Tuning a minibinder against an alpha/beta hydrolase-like domain

The target was a KANL3/Tex30 alpha/beta hydrolase-like domain-containing protein from Actinomycetes: MSAPAREAVREIETPGGPGRAHIQRPARPRGTVVLGHGAGGGLGAIDLAIAREVLVGAGWAVVLVEQPWLVAGRKVAGRPPTLDVAWVPIVEALMTGRGRLPRPLVVGGRSAGARVACRTAGPLEADAGLLLSFPLHLPGQPEKLRAHELALAPEPSWVVQGTKDTFGTPDEVRAHLPVGTTLVEVPGAHSFPKGSRSALTEALGTIAGMLPG

The starting design was a minibinder of 94 residues: LPNIDTSTPAGKARMEDVLLNGLERVEDGKDAVWESYSDIFYSISAKIKASGGESRRAAERELARAEAPYEAQMAPHVKREDFLRSRLAALLRQ

A model of the two together, with the target as the first chain:
Amino acid sequence: MSAPAREAVREIETPGGPGRAHIQRPARPRGTVVLGHGAGGGLGAIDLAIAREVLVGAGWAVVLVEQPWLVAGRKVAGRPPTLDVAWVPIVEALMTGRGRLPRPLVVGGRSAGARVACRTAGPLEADAGLLLSFPLHLPGQPEKLRAHELALAPEPSWVVQGTKDTFGTPDEVRAHLPVGTTLVEVPGAHSFPKGSRSALTEALGTIAGMLPG
Amino acid sequence: LPNIDTSTPAGKARMEDVLLNGLERVEDGKDAVWESYSDIFYSISAKIKASGGESRRAAERELARAEAPYEAQMAPHVKREDFLRSRLAALLRQ
Repeated sequence: MSAPAREAVREIETPGGPGRAHIQRPARPRGTVVLGHGAGGGLGAIDLAIAREVLVGAGWAVVLVEQPWLVAGRKVAGRPPTLDVAWVPIVEALMTGRGRLPRPLVVGGRSAGARVACRTAGPLEADAGLLLSFPLHLPGQPEKLRAHELALAPEPSWVVQGTKDTFGTPDEVRAHLPVGTTLVEVPGAHSFPKGSRSALTEALGTIAGMLPG
Repeated sequence: LPNIDTSTPAGKARMEDVLLNGLERVEDGKDAVWESYSDIFYSISAKIKASGGESRRAAERELARAEAPYEAQMAPHVKREDFLRSRLAALLRQ
């Protein structure tokens, strides 16, 4: 008895210019998942697309957020502090006021977006995290860790990590996994090829059954 | 780009896969460049916020010195992206 999800696009003013929220909302959402993109691309990443498809199908409102640099048509991502500065007011606008999306709030994203979600989850009072291809370290530089950001993930959180991700293999991520965060391995690299679609769908379906809501 | 006959549906599909795979590699490259500078940009931004006078001006010069090589390392990825997206748009208009 599922009705089609409603689709909407909102532009939301931020200090860095307008961001854009792409909303898919079931009639009675269990809660809201807000996902950011990586520094290298927009909303077309296969893991973001499948996360939206699976989570909307499981009854969640899902928002894919475009950072202001992307809305402005730039091909080069802004500096890391500007991403957080834009993200926070976008998520706040979605969760407050007339027409607000319901809690529980899951924050997440891919790559750089996963880092933004971790750093901002506390201030946003996020109820859970969904982290796709978390960039634990730089390729070839495992000593330059971002474990301190991963430790900021809300409880509970999930990390979906490609088995050959050069920014951190599942074994490397597991060694730094905070309490209450679950690692899910999927065949793939830092980006997931089309061949990973089935495994991503299965992983995200399992996660959807465990989200608080 | 490989020499594929895109006048057939199979050739069009093969070329689309080639272009999408190329864009995936561009995304990974941009991610790597951004991540290699991200922690430095946070550090410099914190210095600017905490400083005044000459210390602030020194940190602002440090920021400018970091931004130039970041943009230079991004530039080939941006150029490749523009090329691939142009070819993909042309393919999909067929």

The site consisted largely of target loops and was rich in positive charge. The binder's first helix laid Trp34, Phe41 and Tyr42 around target Pro80, while its acidic side chains met target Arg110, Arg115 and Arg146. Its second helix ran alongside target Lys75, Val76 and Arg79.

All structures and binding changes here were computed by a structure prediction model, not measured. Each candidate added one mutation to the current lead, which at first was the starting design.

The first candidate changed binder Ala32 to Trp, and its predicted binding paralleled the lead's. Alanine had only grazed target Phe167, whereas tryptophan rested against both that ring and target Pro139. The added surface brought no clear benefit, so alanine stayed.

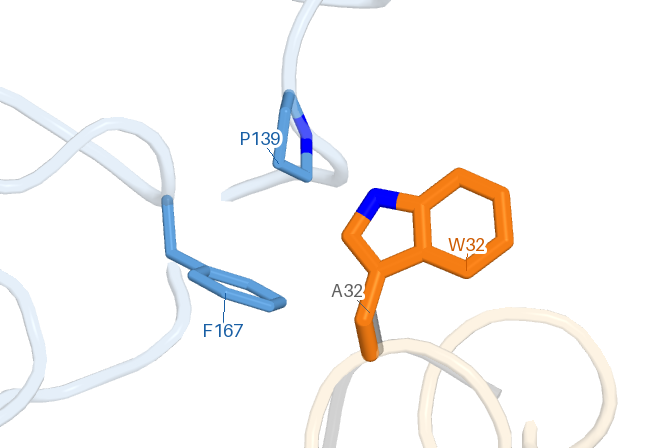
Binder Ala32 to Trp beside target Pro139 and Phe167, with the old side chain gray, the new one orange and target residues blue. Throughout, dashed lines are the polar contacts of just the one model drawn; the text follows the consensus of the predictions, so the two can differ.

With binder Ser38 to Lys, predicted affinity fell sharply. Serine had sat against target Pro80 and hydrogen-bonded to target Arg115 and Arg146. Lysine found no lasting partner and the binder sat differently, probably because a long, positive side chain was unwelcome beside those arginines.

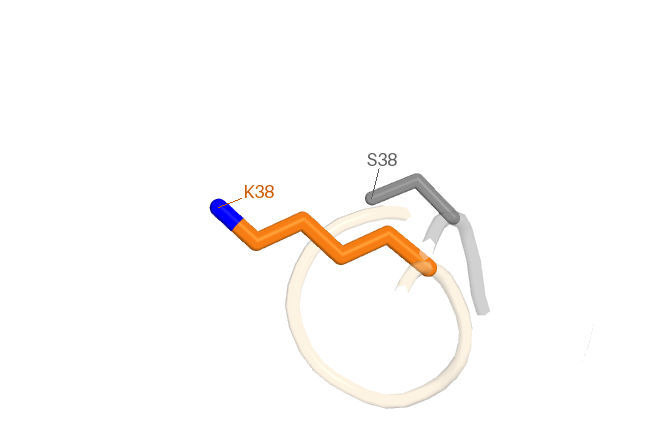
Binder Ser38 to Lys, with the old binder laid onto the new pose and no target residue near enough to draw.

Mutating binder Asp28 to Gln was roughly neutral for predicted affinity. A hydrogen bond to target Ser191 gave way to simple contact with the same residue, suggesting that neither that bond nor the charge was essential.

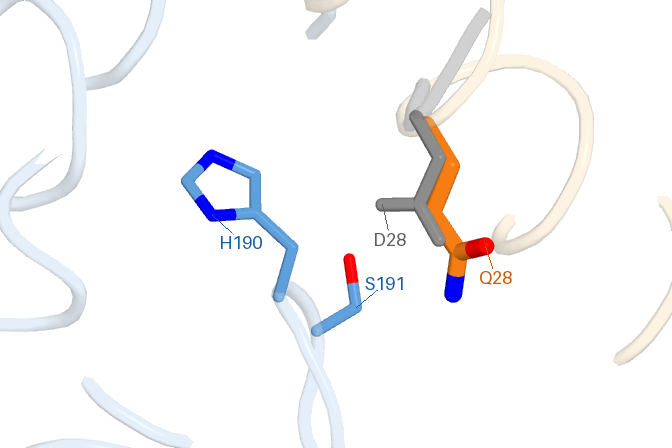
Binder Asp28 to Gln near target His190 and Ser191.

The candidate with binder Glu81 to Asp matched the lead in modelled binding. This second-helix glutamate had only brushed target Lys75, and the shorter aspartate kept no consistent contact. New contacts from binder Asp28 and Ala32 made no evident difference.

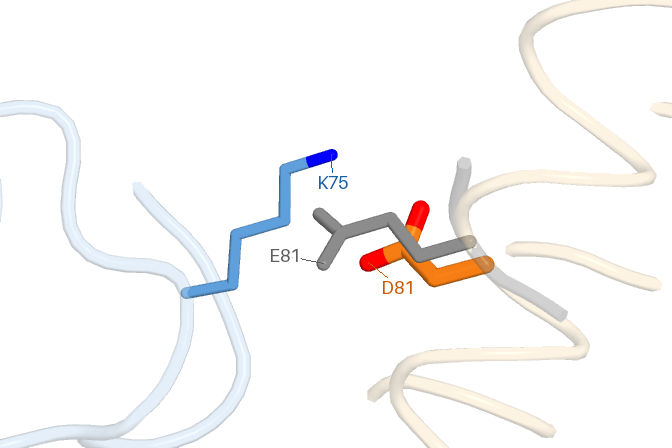
Binder Glu81 to Asp near target Lys75.

For binder Tyr42 to His, predicted affinity stayed about the same. Histidine still lay against target Pro80 and Pro81, but lacked tyrosine's hydrogen bonds to target Asp84, Arg119 and the Pro80 backbone. A ring over the prolines may have mattered more than those bonds.

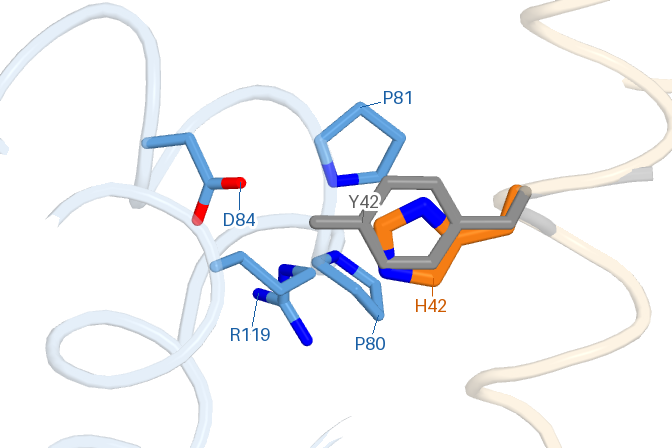
Binder Tyr42 to His among target Pro80, Pro81, Asp84 and Arg119.

Changing binder Asp82 to Gln had little effect on computed affinity. A salt bridge to target Lys75 dwindled to a glancing touch. Either that pair contributed little, or new contacts elsewhere, including binder Asp31 with target Ser111, made up for it.

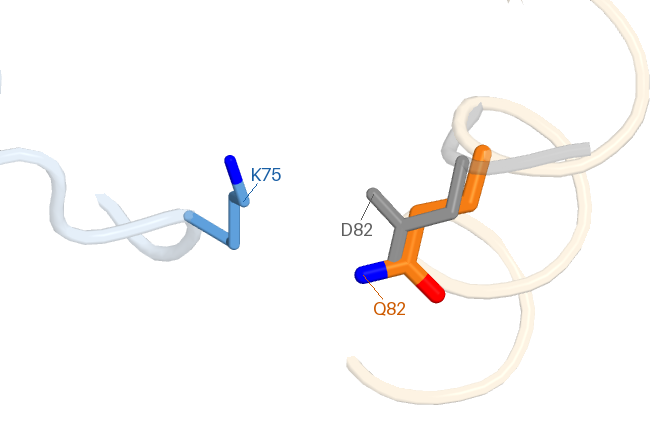
Binder Asp82 to Gln beside target Lys75.

The candidate with binder Asp39 to Lys fell far short of the lead in predicted binding. Aspartate had formed salt bridges with target Arg115 and Arg146, and with lysine the model could not place the binder reliably. Repulsion between like charges was the likely cause.

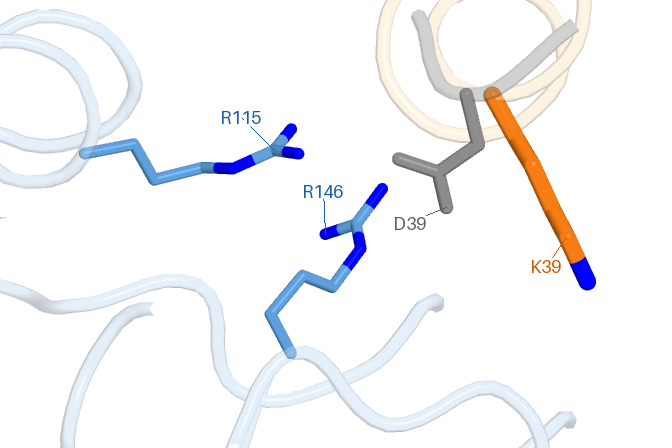
Binder Asp39 to Lys, laid onto the earlier design's pose beside target Arg115 and Arg146.

Predicted affinity held roughly steady with binder Glu27 to Arg. The salt bridge to target Arg110 and the contact with target Gly41 disappeared, while contact with target Gly40 remained. This part of the site apparently tolerated even a reversed charge.

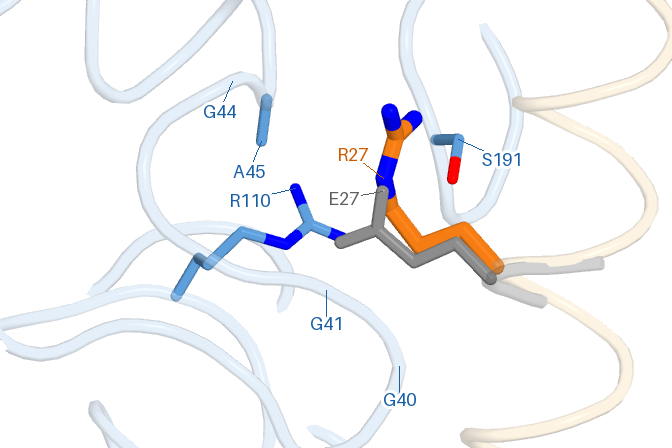
Binder Glu27 to Arg near target Gly40, Gly41 and Arg110.

Mutating binder Glu67 to Arg greatly reduced predicted affinity. Glutamate had tied the second helix to target Arg79 through a salt bridge. The mutation would have set arginine against arginine, which may explain why no dependable binding arrangement emerged.

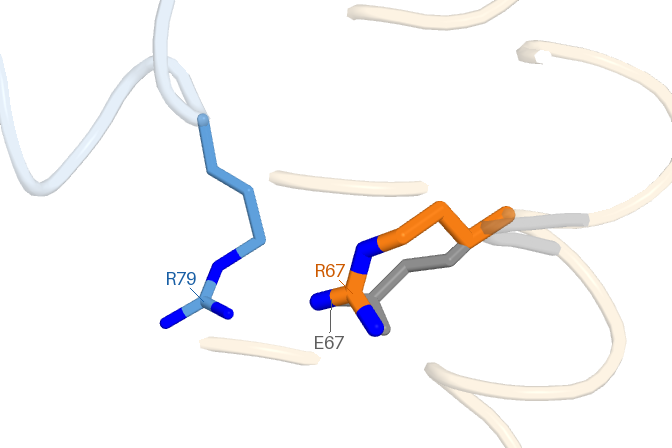
Binder Glu67 to Arg, laid onto the earlier design's pose beside target Arg79.

The candidate with binder Glu35 to Gln badly underperformed the lead in computed binding. Glutamate had paired with target Arg115 and Arg146 while nestling against target Pro135 and Phe167. Glutamine is nearly the same size but neutral, and it left the binder's placement uncertain, pointing to a need for the charge itself.

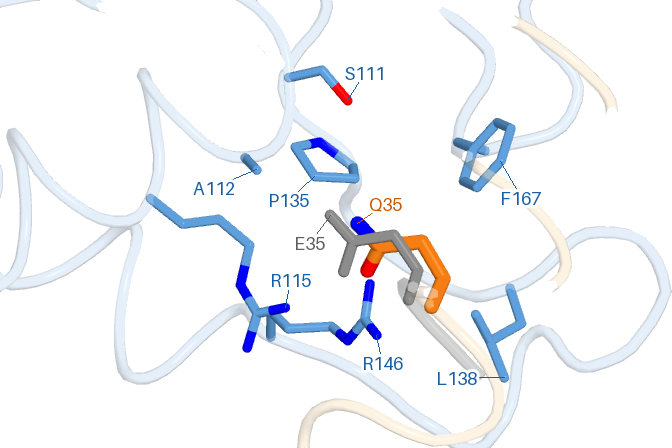
Binder Glu35 to Gln, laid onto the earlier design's pose among target Arg115, Pro135, Arg146 and Phe167.

With binder Ala32 to Thr, predicted affinity hardly moved. Threonine only skimmed target Pro139 and Phe167, adding little to alanine's faint contact. The starting design remained the current lead.

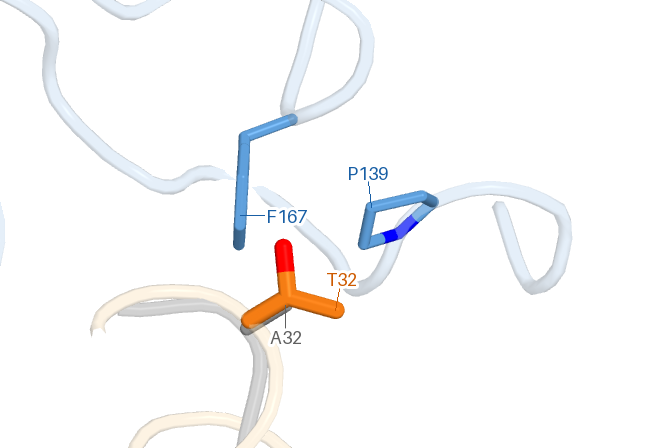
Binder Ala32 to Thr beside target Pro139 and Phe167.

Changing binder Tyr42 to Trp enhanced predicted affinity, and this candidate became the current lead. Like histidine, tryptophan kept contact with target Pro80 and Pro81 without tyrosine's hydrogen bonds, but its broader face may have covered the prolines better. Other contacts shifted too: binder Glu24 reached target Pro193, and binder Asp39 lost its salt bridge to target Arg115.

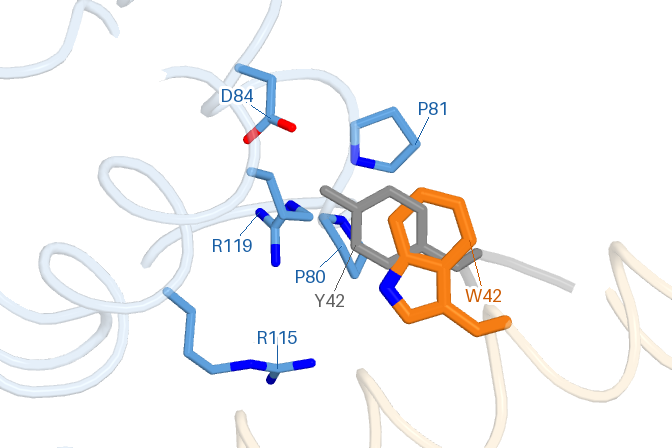
Binder Tyr42 to Trp among target Pro80, Pro81, Asp84 and Arg119.

On this background, the candidate with binder Asp39 to Lys trailed far behind the lead in predicted binding. Aspartate had still been paired with target Arg146, and reversing its charge again left the model unable to settle on a complex.

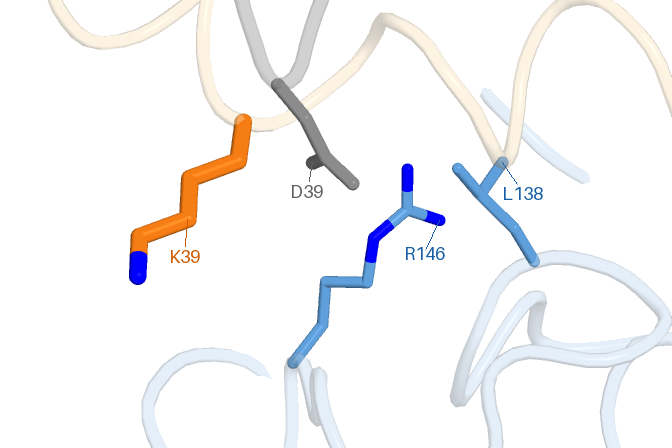
Binder Asp39 to Lys, laid onto the earlier design's pose near target Leu138 and Arg146.

Computed affinity stayed about level with binder Ala32 to Met. Methionine added target Pro139 to alanine's contact with target Phe167, while other contacts came and went. As with tryptophan here, extra bulk offered no clear advantage.

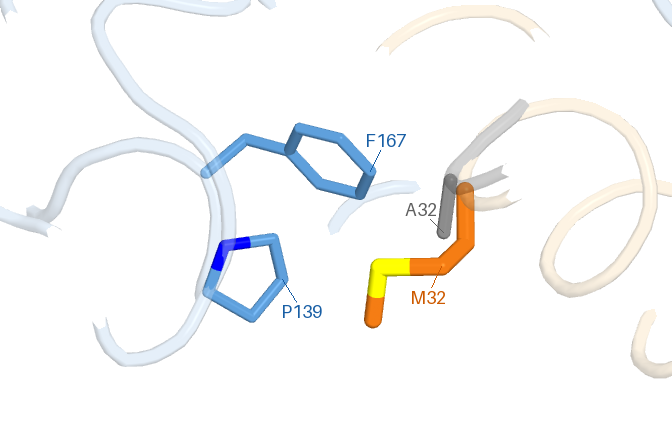
Binder Ala32 to Met beside target Pro139 and Phe167.

Mutating binder Glu24 to Asn raised predicted affinity, and Asn24 joined Trp42 in the current lead. Glutamate had leaned on target Ser191 and Pro193. The shorter, neutral asparagine stayed against Ser191 and hydrogen-bonded to the backbone of target Phe192. That bond plausibly helped, though the surroundings also adjusted, with binder Asp28 meeting target His190 and binder Asp31 losing its salt bridge to target Arg110.

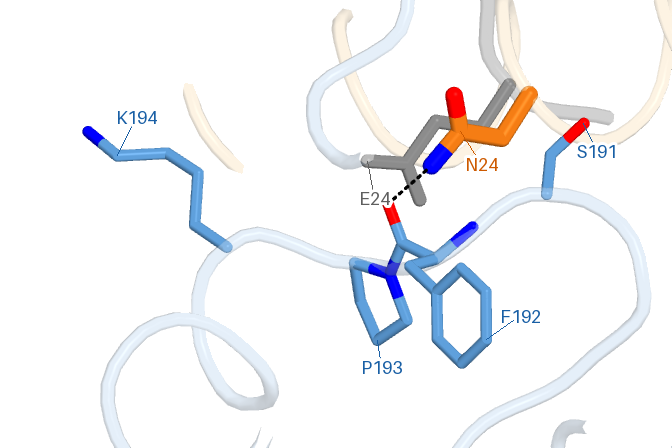
Binder Glu24 to Asn beside target Ser191, Phe192 and Pro193.

The candidate with binder Glu27 to Ala was on a par with the new lead in modelled binding. Alanine kept contact with target Gly40 but gave up target Gly41 and the salt bridge to target Arg110. As with arginine at this position, that pairing seemed dispensable.

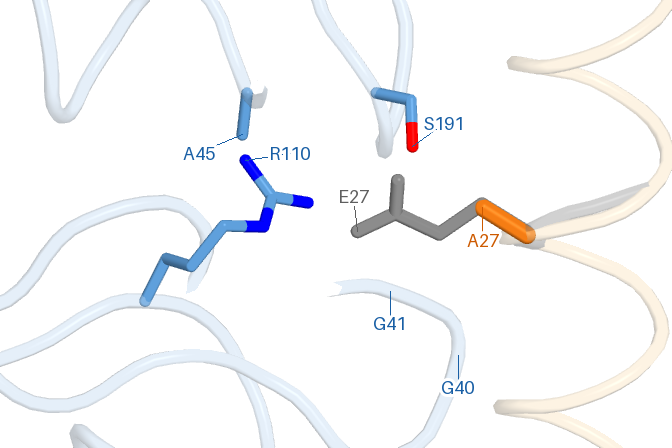
Binder Glu27 to Ala near target Gly40, Gly41 and Arg110.

For binder Trp34 to Phe, predicted affinity was essentially unchanged. Phenylalanine lost the hydrogen bond to the backbone of target Gly78, but occupied the same pocket of target Ala39, Pro80, Leu83 and Ala112 and also met target Ala77. Filling this nonpolar space seemed to count for more than the bond.

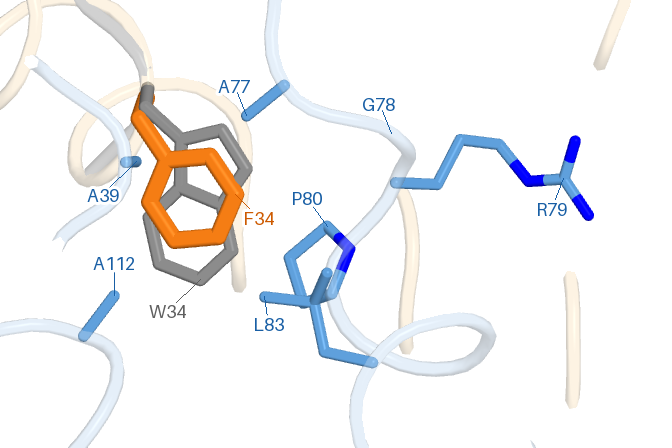
Binder Trp34 to Phe among target Ala39, Gly78, Pro80, Leu83 and Ala112.

Changing binder Ser38 to Asp was about neutral for predicted affinity, so serine stayed. A hydrogen bond to target Arg115 became a salt bridge, and aspartate touched target Pro80. Meanwhile binder Asp39 lost its pairing with target Arg146, perhaps cancelling any gain.

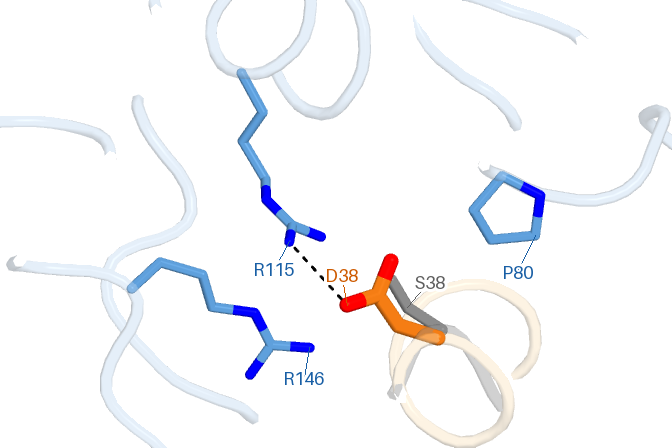
Binder Ser38 to Asp near target Pro80, Arg115 and Arg146.

The best design overall carried Tyr42 to Trp and Glu24 to Asn, had a confidently modelled interface, and was predicted to bind far better than the start: LPNIDTSTPAGKARMEDVLLNGLNRVEDGKDAVWESYSDIFWSISAKIKASGGESRRAAERELARAEAPYEAQMAPHVKREDFLRSRLAALLRQ

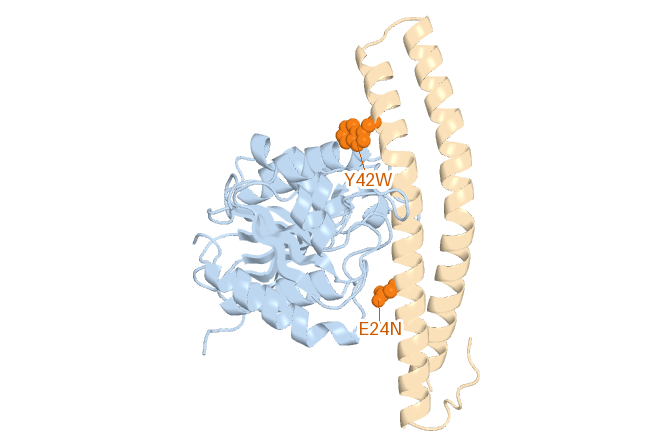
The whole final complex, with the target pale blue, the binder pale orange and the changed side chains, Asn24 and Trp42, as orange spheres.

So what did this target want from a binder? Above all, the predictions favored negative charge in particular places: binder Glu35 and Asp39 facing the target's Arg115 and Arg146 patch, and binder Glu67 facing target Arg79. They also favored aromatic rings around target Pro80, with tryptophan the best of those tried at binder position 42 and either tryptophan or phenylalanine at 34. At binder position 24 they preferred asparagine, within reach of the target backbone, and at 38 they accepted a small serine or aspartate.

Binder positions 27, 28, 32, 81 and 82 tolerated the mutations tried, so a salt bridge in the model was not always an important one. What the predictions argued against was positive charge at binder positions 38, 39 or 67, and removing the charge from binder Glu35, even with a side chain of nearly identical shape.